Interviewer: What surface does this nanobody cover?

Designer: A mostly helical patch on Enterococcus adenylate kinase, with some adjoining loop residues. All structures and binding outcomes here are computed predictions, not measurements.

Interviewer: The target sequence is: MRRNTKKAKFFIALVKKYQMSPFYSFEILKEIYLYKVTDREISGLLNALKNDELLETNQKRITRSGRVQYIWKLTEKGMIEYHRLMEL

The starting nanobody is: QVQLVESGGGLVQAGDSLRLSCAASGLTYSDYAMGWFRQAPGREREFVASISWSGNTIYGTDSVKGRFAISRDNAKNTMYLQMNSLKPEDTAVYYCAAFVMLPDGGYEFYWGQGTQVTVSS

Co-folded model of the target and the binder:
């Protein structure tokens, strides 16, 4: 992916926070972009990264309030791309 | 001819430390990353840690974070995995890997033969 784009910066922040650990999209709002990014914008960035095969989502859960939360994880391709992006 | 040779595995007791080494030769890329994977009997291969040429790291599950430390010495083309506070669940064959993103968006992996780590309770 292109360096210094919103997508690239978002991806780098995700990998720095979660590495290879699974995470929920709800946690991203709370942890990284609470007041600068909408839920719709985060969903768009996650789906773009999924379409690039850098993230995957194979599982979901339903909260006590009935909301569906997808479980996201870095792929091996995503790991490789992170290392490429972090080089000069 | 790319070769990756692991060493430093063995039989230890829970709570012990081990340091794995992986010597690389034949790689023509100067920006390759390296990593450790492990596979226990009857389980799928699991990512442990990776390190870029410049030293940026990714670690696997929270269970290995804080106990394992990956490093590399580029002058020796050697990567290390320091494993502390070992547990029986760390028992596996540990594989060294080297990898690079290709210009066409693909990537290449090169694998070592593996070194056995066995942690007895």
């Amino acid at each position: 992916m292109r360096r210094n784009t919103k997508k690239a910066k978002f991806f780098i922040a995700l990998v720095k926070k979660y590495q290879m650990s699974p995470f929920y999209s709800f946690e991203i709002l709370k942890e990284i972009y609470l007041y600068k990014v909408t839920d719709r914008e985060i969903s768009g960035l996650l789906n773009a990264l999924k379409n690039d095969e850098l993230l995957e989502t194979n599982q979901k859960r339903i909260t006590r309030s009935g909301r569906v939360q997808y479980i996201w994880k870095l792929t091996e391709k995503g790991m490789i791309e992170y290392h490429r992006l972090m080089e000069l | 001819q790319v070769q990756l040779v692991e060493s430093g595995g063995g039989l230890v007791q829970a709570g012990d430390s081990l340091r794995l080494s992986c010597a690389a030769s034949g790689l023509t890329y100067s920006d390759y990353a390296m990593g450790w994977f492990r596979q226990a009997p009857g389980r799928e291969r699991e990512f442990v840690a990776s390190i870029s040429w410049s030293g940026n790291t990714i670690y696997g599950t929270d269970s290995v974070k804080g106990r394992f430390a990956i490093s590399r010495d580029n002058a020796k083309n050697t990567m290390y995995l320091q494993m502390n506070s070992l547990k029986p669940e760390d028992t596996a064959v540990y594989y060294c890997a080297a990898f690079v993103m290709l210009p066409d968006g693909g990537y290449e992996f090169y694998w070592g033969q593996g070194t056995q780590v066995t942690v007895s309770s």

Numbering runs sequentially along each chain, without an antibody scheme. The first variant changes binder Ala33 to Pro and Gly105 to Met. How is binding affected?

Designer: Ala33 in CDR1 rests against target His83, and Gly105 in CDR3 grazes target Lys77. Predicted binding drops sharply, and no reliable pose emerges. Proline may distort the backbone, but either mutation could be responsible.

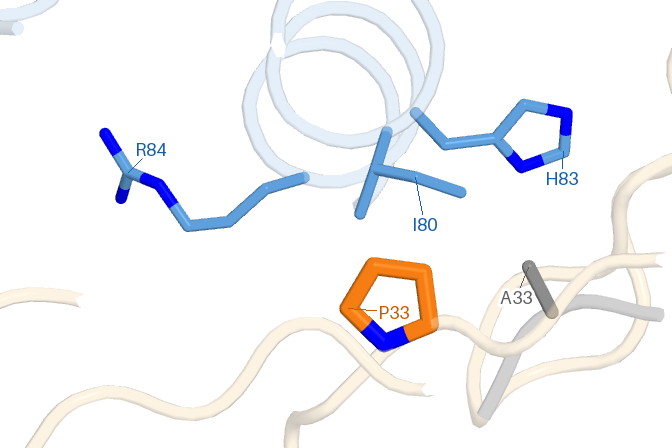
Ala33 to Pro near target Ile80, His83 and Arg84, with the old side chain gray, the new orange and the target blue. In every panel, a dashed line is a polar contact in that particular model; a bond that most other predictions lack is treated as absent in the text.

Interviewer: How does Tyr59 to Trp with Phe99 to Val look?

Designer: Tyr59 in CDR2 makes a backbone hydrogen bond to target Gln19, while Phe99 in CDR3 covers target Met79, Ile80 and His83. The prediction is very poor, with no dependable pose. Valine may leave that patch underfilled, though its effect isn't isolated.

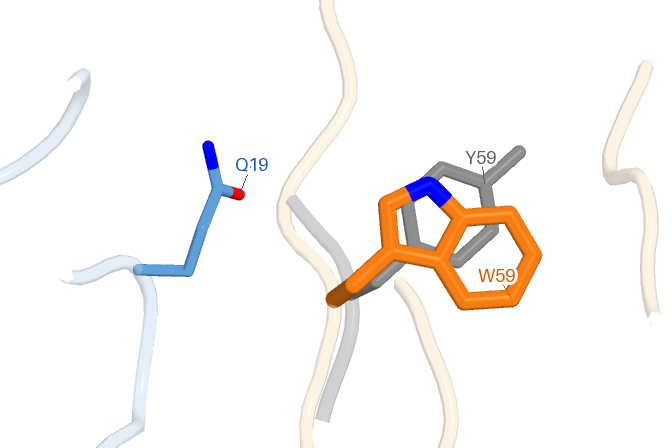
Tyr59 to Trp beside target Gln19.

Interviewer: Is Ser50 to Lys expected to enhance or reduce affinity?

Designer: This CDR2 serine touches and hydrogen-bonds to target His83. A large reduction is expected. The complex becomes uncertain, probably because a long, charged chain cannot fit there.

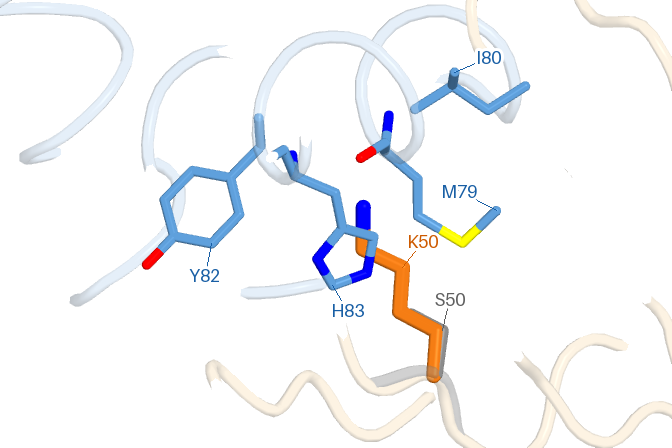
Ser50 to Lys, overlaid on the earlier pose, near target Met79 and His83.

Interviewer: Does Ser52 to Leu with Ser54 to Tyr improve binding?

Designer: Both CDR2 serines hydrogen-bond to target Glu87, and Ser52 also touches target His83. Predicted binding declines greatly, without a convincing pose. Bulky replacements plausibly disrupt this close polar fit.

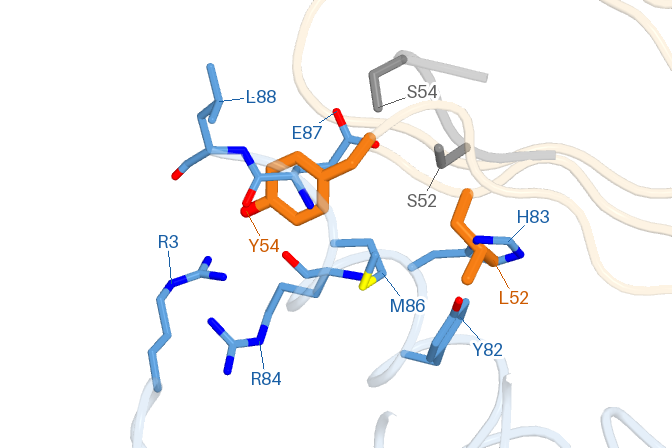
Ser52 to Leu and Ser54 to Tyr, overlaid on the earlier pose, near target His83 and Glu87.

Interviewer: What does Ile58 to Glu do to binding?

Designer: Ile58 in CDR2 nestles among target Val15, Gln19, Met79, Tyr82 and His83. Modelled binding becomes far less favourable, with no trustworthy placement. Burying a charge in this largely nonpolar pocket is probably costly.

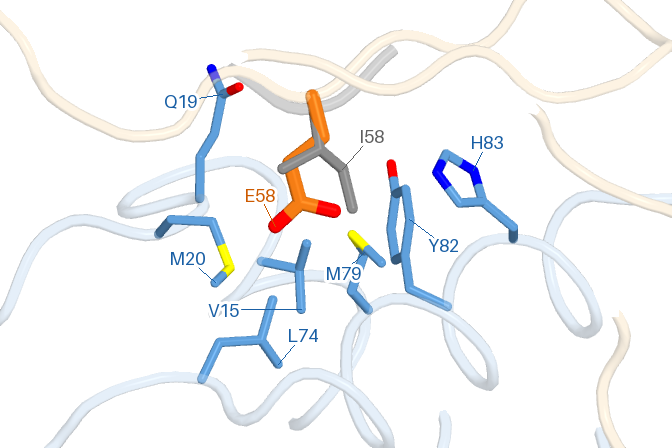
Ile58 to Glu, overlaid on the earlier pose, among target Val15, Met79 and Tyr82.

Interviewer: And how does Ile58 to Trp look?

Designer: It replaces the same pocket residue, and predicted binding deteriorates badly. No clear pose results. Tryptophan is hydrophobic but likely too large.

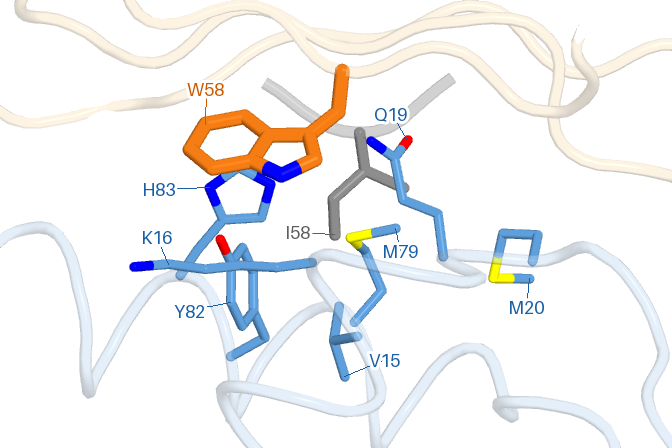
Ile58 to Trp among target Gln19, Met79 and Tyr82.

Interviewer: Should Trp53 to Tyr with Ile58 to Val raise or lower affinity?

Designer: This pairs the pocket position with a CDR2 residue that just brushes target Glu87. Affinity is expected to rise, so this variant becomes the template for further mutations. Tyr53 still only brushes Glu87. Val58 keeps target Gln19, Met79 and Tyr82, and binder Tyr59 gains a backbone-to-backbone hydrogen bond with target Met20. The smaller valine may let the strand settle closer, though the mutations share the credit.

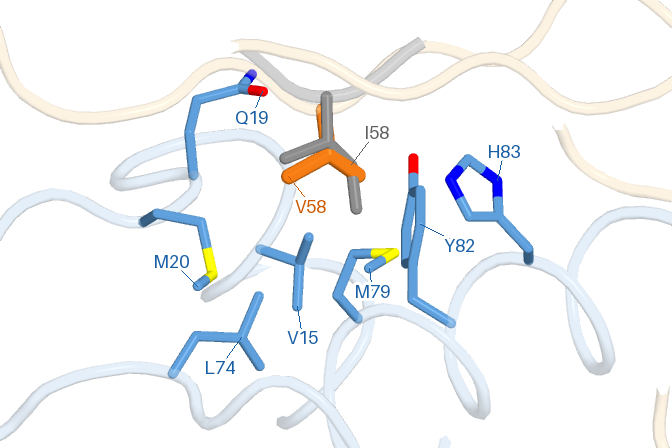
Ile58 to Val among target Gln19, Met20, Met79 and Tyr82.

Interviewer: Does Tyr53 to Ala with Asn56 to Ala improve on that template?

Designer: Tyr53 skims target Glu87, and Asn56 in CDR2 lies against target Met86. Computed binding declines steeply. Both contacts persist, and binder Phe99 regains target His83, so the contacts don't explain the loss.

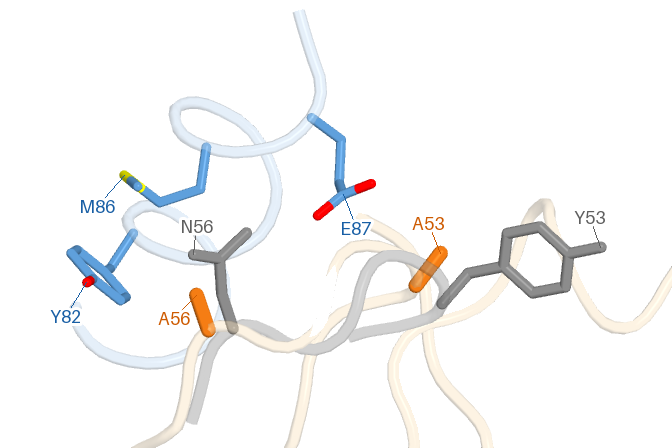
Asn56 to Ala and Tyr53 to Ala near target Tyr82, Met86 and Glu87.

Interviewer: How is binding affected by Phe109 to Leu?

Designer: Phe109 in CDR3 leans on target Ile80. Predicted binding strengthens, and this becomes the template. Leu109 has no consistent target contact, while binder Tyr59 now rests against target Gln19. Removing the ring may let the nanobody seat differently.

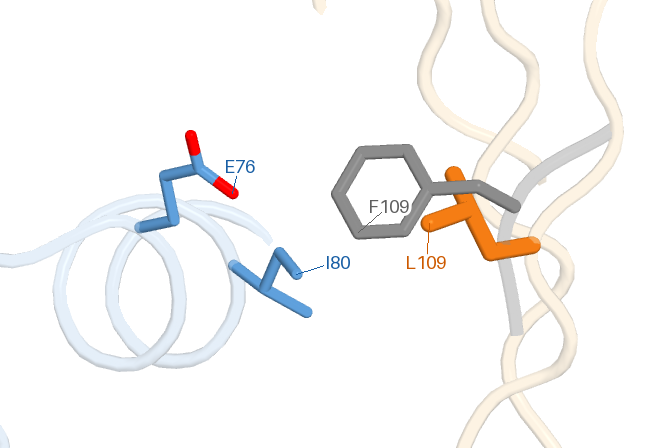
Phe109 to Leu near target Glu76 and Ile80.

Interviewer: How does Tyr59 to Glu with Leu102 to Met look?

Designer: Tyr59 touches target Gln19 and has backbone bonds to it and Met20. Leu102 in CDR3 hardly reaches target Arg84. Modelled binding deteriorates. Glu59 keeps the backbone bonds but loses the packing, and Met102 stays marginal, so the missing ring is a plausible cause.

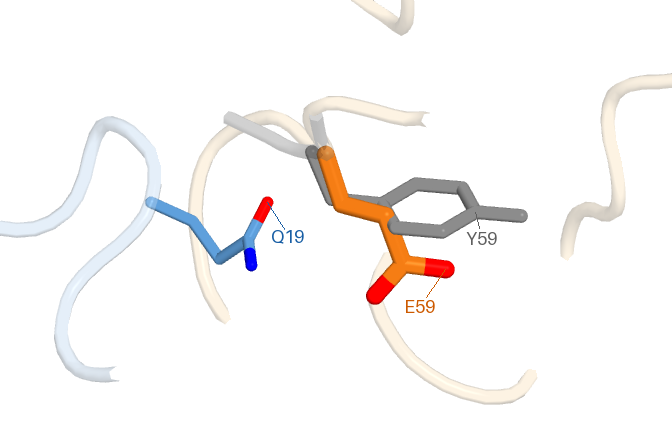
Tyr59 to Glu beside target Gln19.

Interviewer: Would Ser52 to Thr with Thr57 to Ser enhance or reduce affinity?

Designer: Ser52 engages target His83 and Glu87, while Thr57 in CDR2 grazes target Gln19 and Tyr82. A large reduction is expected, with the pose unresolved. Even an extra methyl may crowd position 52, but the other mutation could contribute.

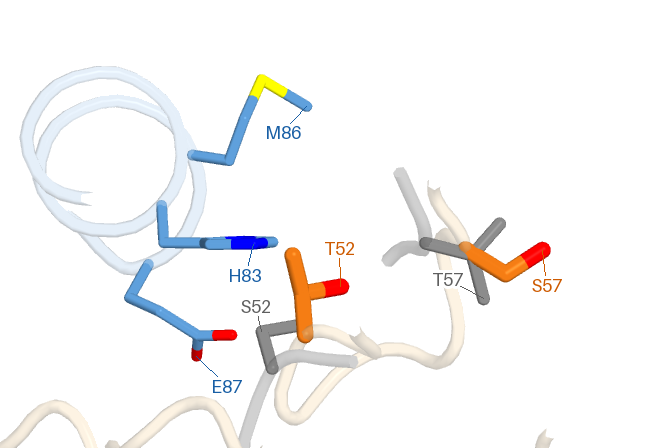
Ser52 to Thr and Thr57 to Ser, with target His83, Met86 and Glu87.

Interviewer: Does Val58 to Asn with Phe99 to Trp bind better than the template?

Designer: Val58 meets target Gln19, Met79 and Tyr82, and Phe99 covers target Met79 and Ile80. Predicted binding is far weaker, with no credible pose. A polar amide in the pocket, an oversized ring, or both could be responsible.

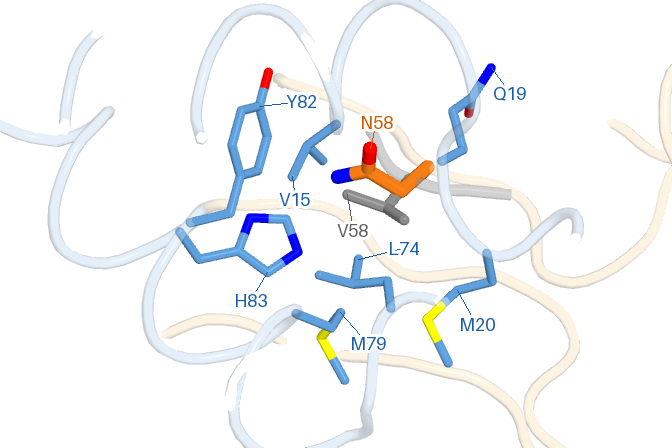
Val58 to Asn, overlaid on the earlier pose, among target Gln19, Met79 and Tyr82.

Interviewer: What happens to binding with Ser52 to Tyr and Met101 to Leu?

Designer: Ser52 sits against target His83 and bonds to Glu87. Met101 in CDR3 spans target Ile80, His83 and Arg84. Computed binding falls heavily, leaving no reliable arrangement. Crowding at position 52 is again plausible, though never isolated.

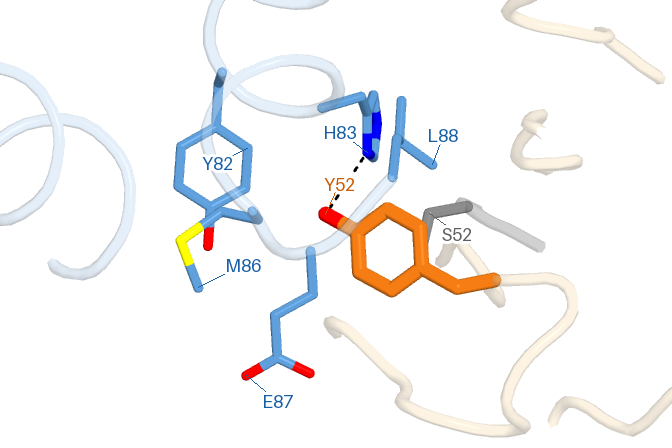
Ser52 to Tyr near target His83, Met86 and Glu87.

Interviewer: How does Val58 to Leu look?

Designer: Valine contacts target Gln19, Met79 and Tyr82. With leucine, predicted binding deteriorates. It additionally reaches target Val15 and His83, as isoleucine does, but binder Tyr59 loses its packing against target Gln19. The extra bulk may hold the strand away.

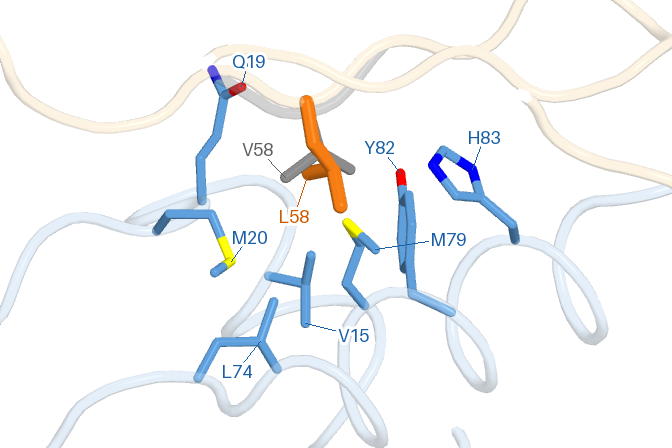
Val58 to Leu among target Val15, Gln19, Met79 and His83.

Interviewer: Is Asn56 to Pro with Met101 to Tyr expected to enhance or reduce affinity?

Designer: Asn56 touches target Met86, and Met101 lies across target Ile80, His83 and Arg84. The pair is expected to enhance it and joins the template. Both positions keep those contacts, and Tyr101 adds a hydrogen bond to target Glu87. Binder Ser52 and Ser54 gain backbone-mediated bonds to target His83 and Met86 respectively, and binder Val58 reaches target Met20. Proline may steady the CDR2 turn while tyrosine combines packing with a polar tip, but their contributions can't be separated.

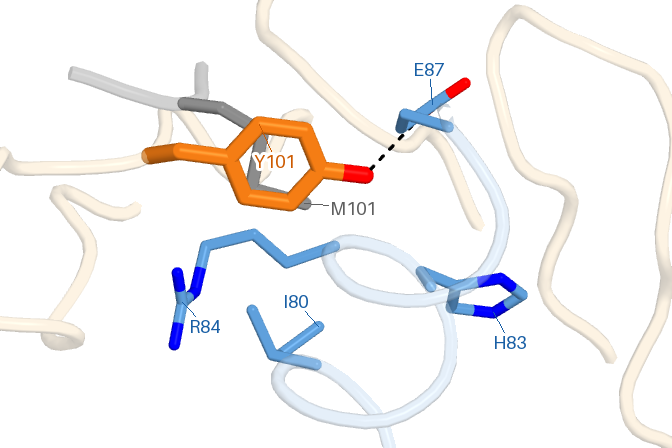
Met101 to Tyr beside target Ile80, His83, Arg84 and Glu87.

Interviewer: Does Asp31 to Arg improve on that template?

Designer: Asp31 in CDR1 has no lasting target contact. Predicted binding improves, and the mutation is kept. Arg31 forms a salt bridge with target Glu87, so charge complementarity is the likely reason. Binder Tyr101 gains hydrogen bonds to the backbone of target Ile80 and Arg84. In exchange, binder Tyr53 and Ser54 lose backbone-mediated bonds to target Glu87 and Met86 respectively, and binder Tyr59 loses its packing against target Gln19.

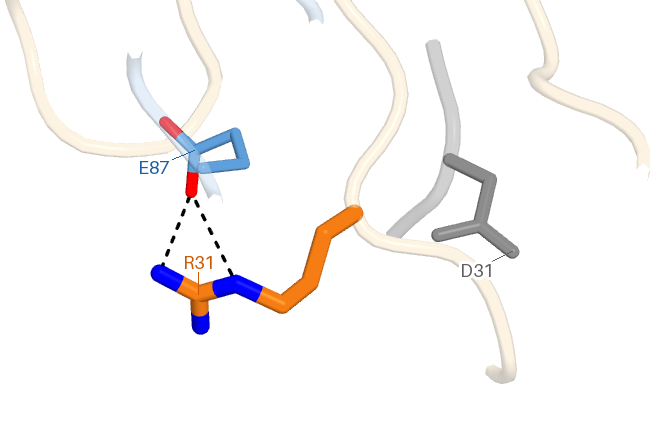
Asp31 to Arg beside target Glu87.

Interviewer: How is binding affected by Pro56 to Glu with Gly105 to Asp?

Designer: Pro56 rests on target Met86, and Gly105 skims target Glu81 and Arg84. Modelled binding drops sharply. Glu56 keeps Met86 and hydrogen-bonds to target Tyr82. Binder Asp105 and Gly106 gain backbone bonds to target Arg84, as binder Tyr53 does to target Glu87, but binder Ser52 loses a bond to target His83. Replacing proline and glycine may disturb the loop shapes more than the new bonds repay.

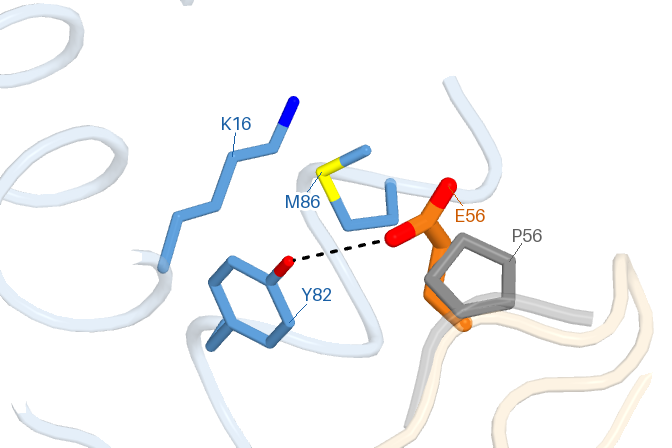
Pro56 to Glu near target Lys16, Tyr82 and Met86.

Interviewer: Which design comes out best?

Designer: The one carrying Arg31, Tyr53, Pro56, Val58, Tyr101 and Leu109, which is predicted to bind far better than the start. Its sequence is: QVQLVESGGGLVQAGDSLRLSCAASGLTYSRYAMGWFRQAPGREREFVASISYSGPTVYGTDSVKGRFAISRDNAKNTMYLQMNSLKPEDTAVYYCAAFVYLPDGGYELYWGQGTQVTVSS

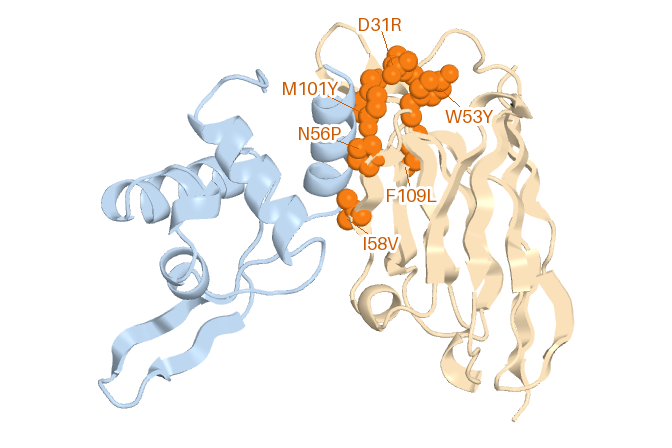
The final complex, with the target pale blue, the binder pale orange and side chains that differ from the start as orange spheres.

Interviewer: What does this target want from a binder?

Designer: The predictions favor a close fit along the target helix from Glu76 to Glu87. Around target His83 and Glu87, they favor keeping the binder's small Ala33, Ser50, Ser52 and Ser54. Target Met79 and Ile80 take aromatic cover from binder Phe47, Phe99, Tyr101 and Tyr107, with Tyr101 also hydrogen-bonding to the helix backbone. Binder Arg45 and Arg31 pair with the glutamates at either end.

On the binder, position 58 does best with a compact hydrophobe, valine, alongside Pro56 and Tyr59, and position 109 favors leucine over phenylalanine. The predictions argue against enlarging the CDR2 serines, putting bulk or polarity at 58, and assuming that extra contacts mean tighter binding.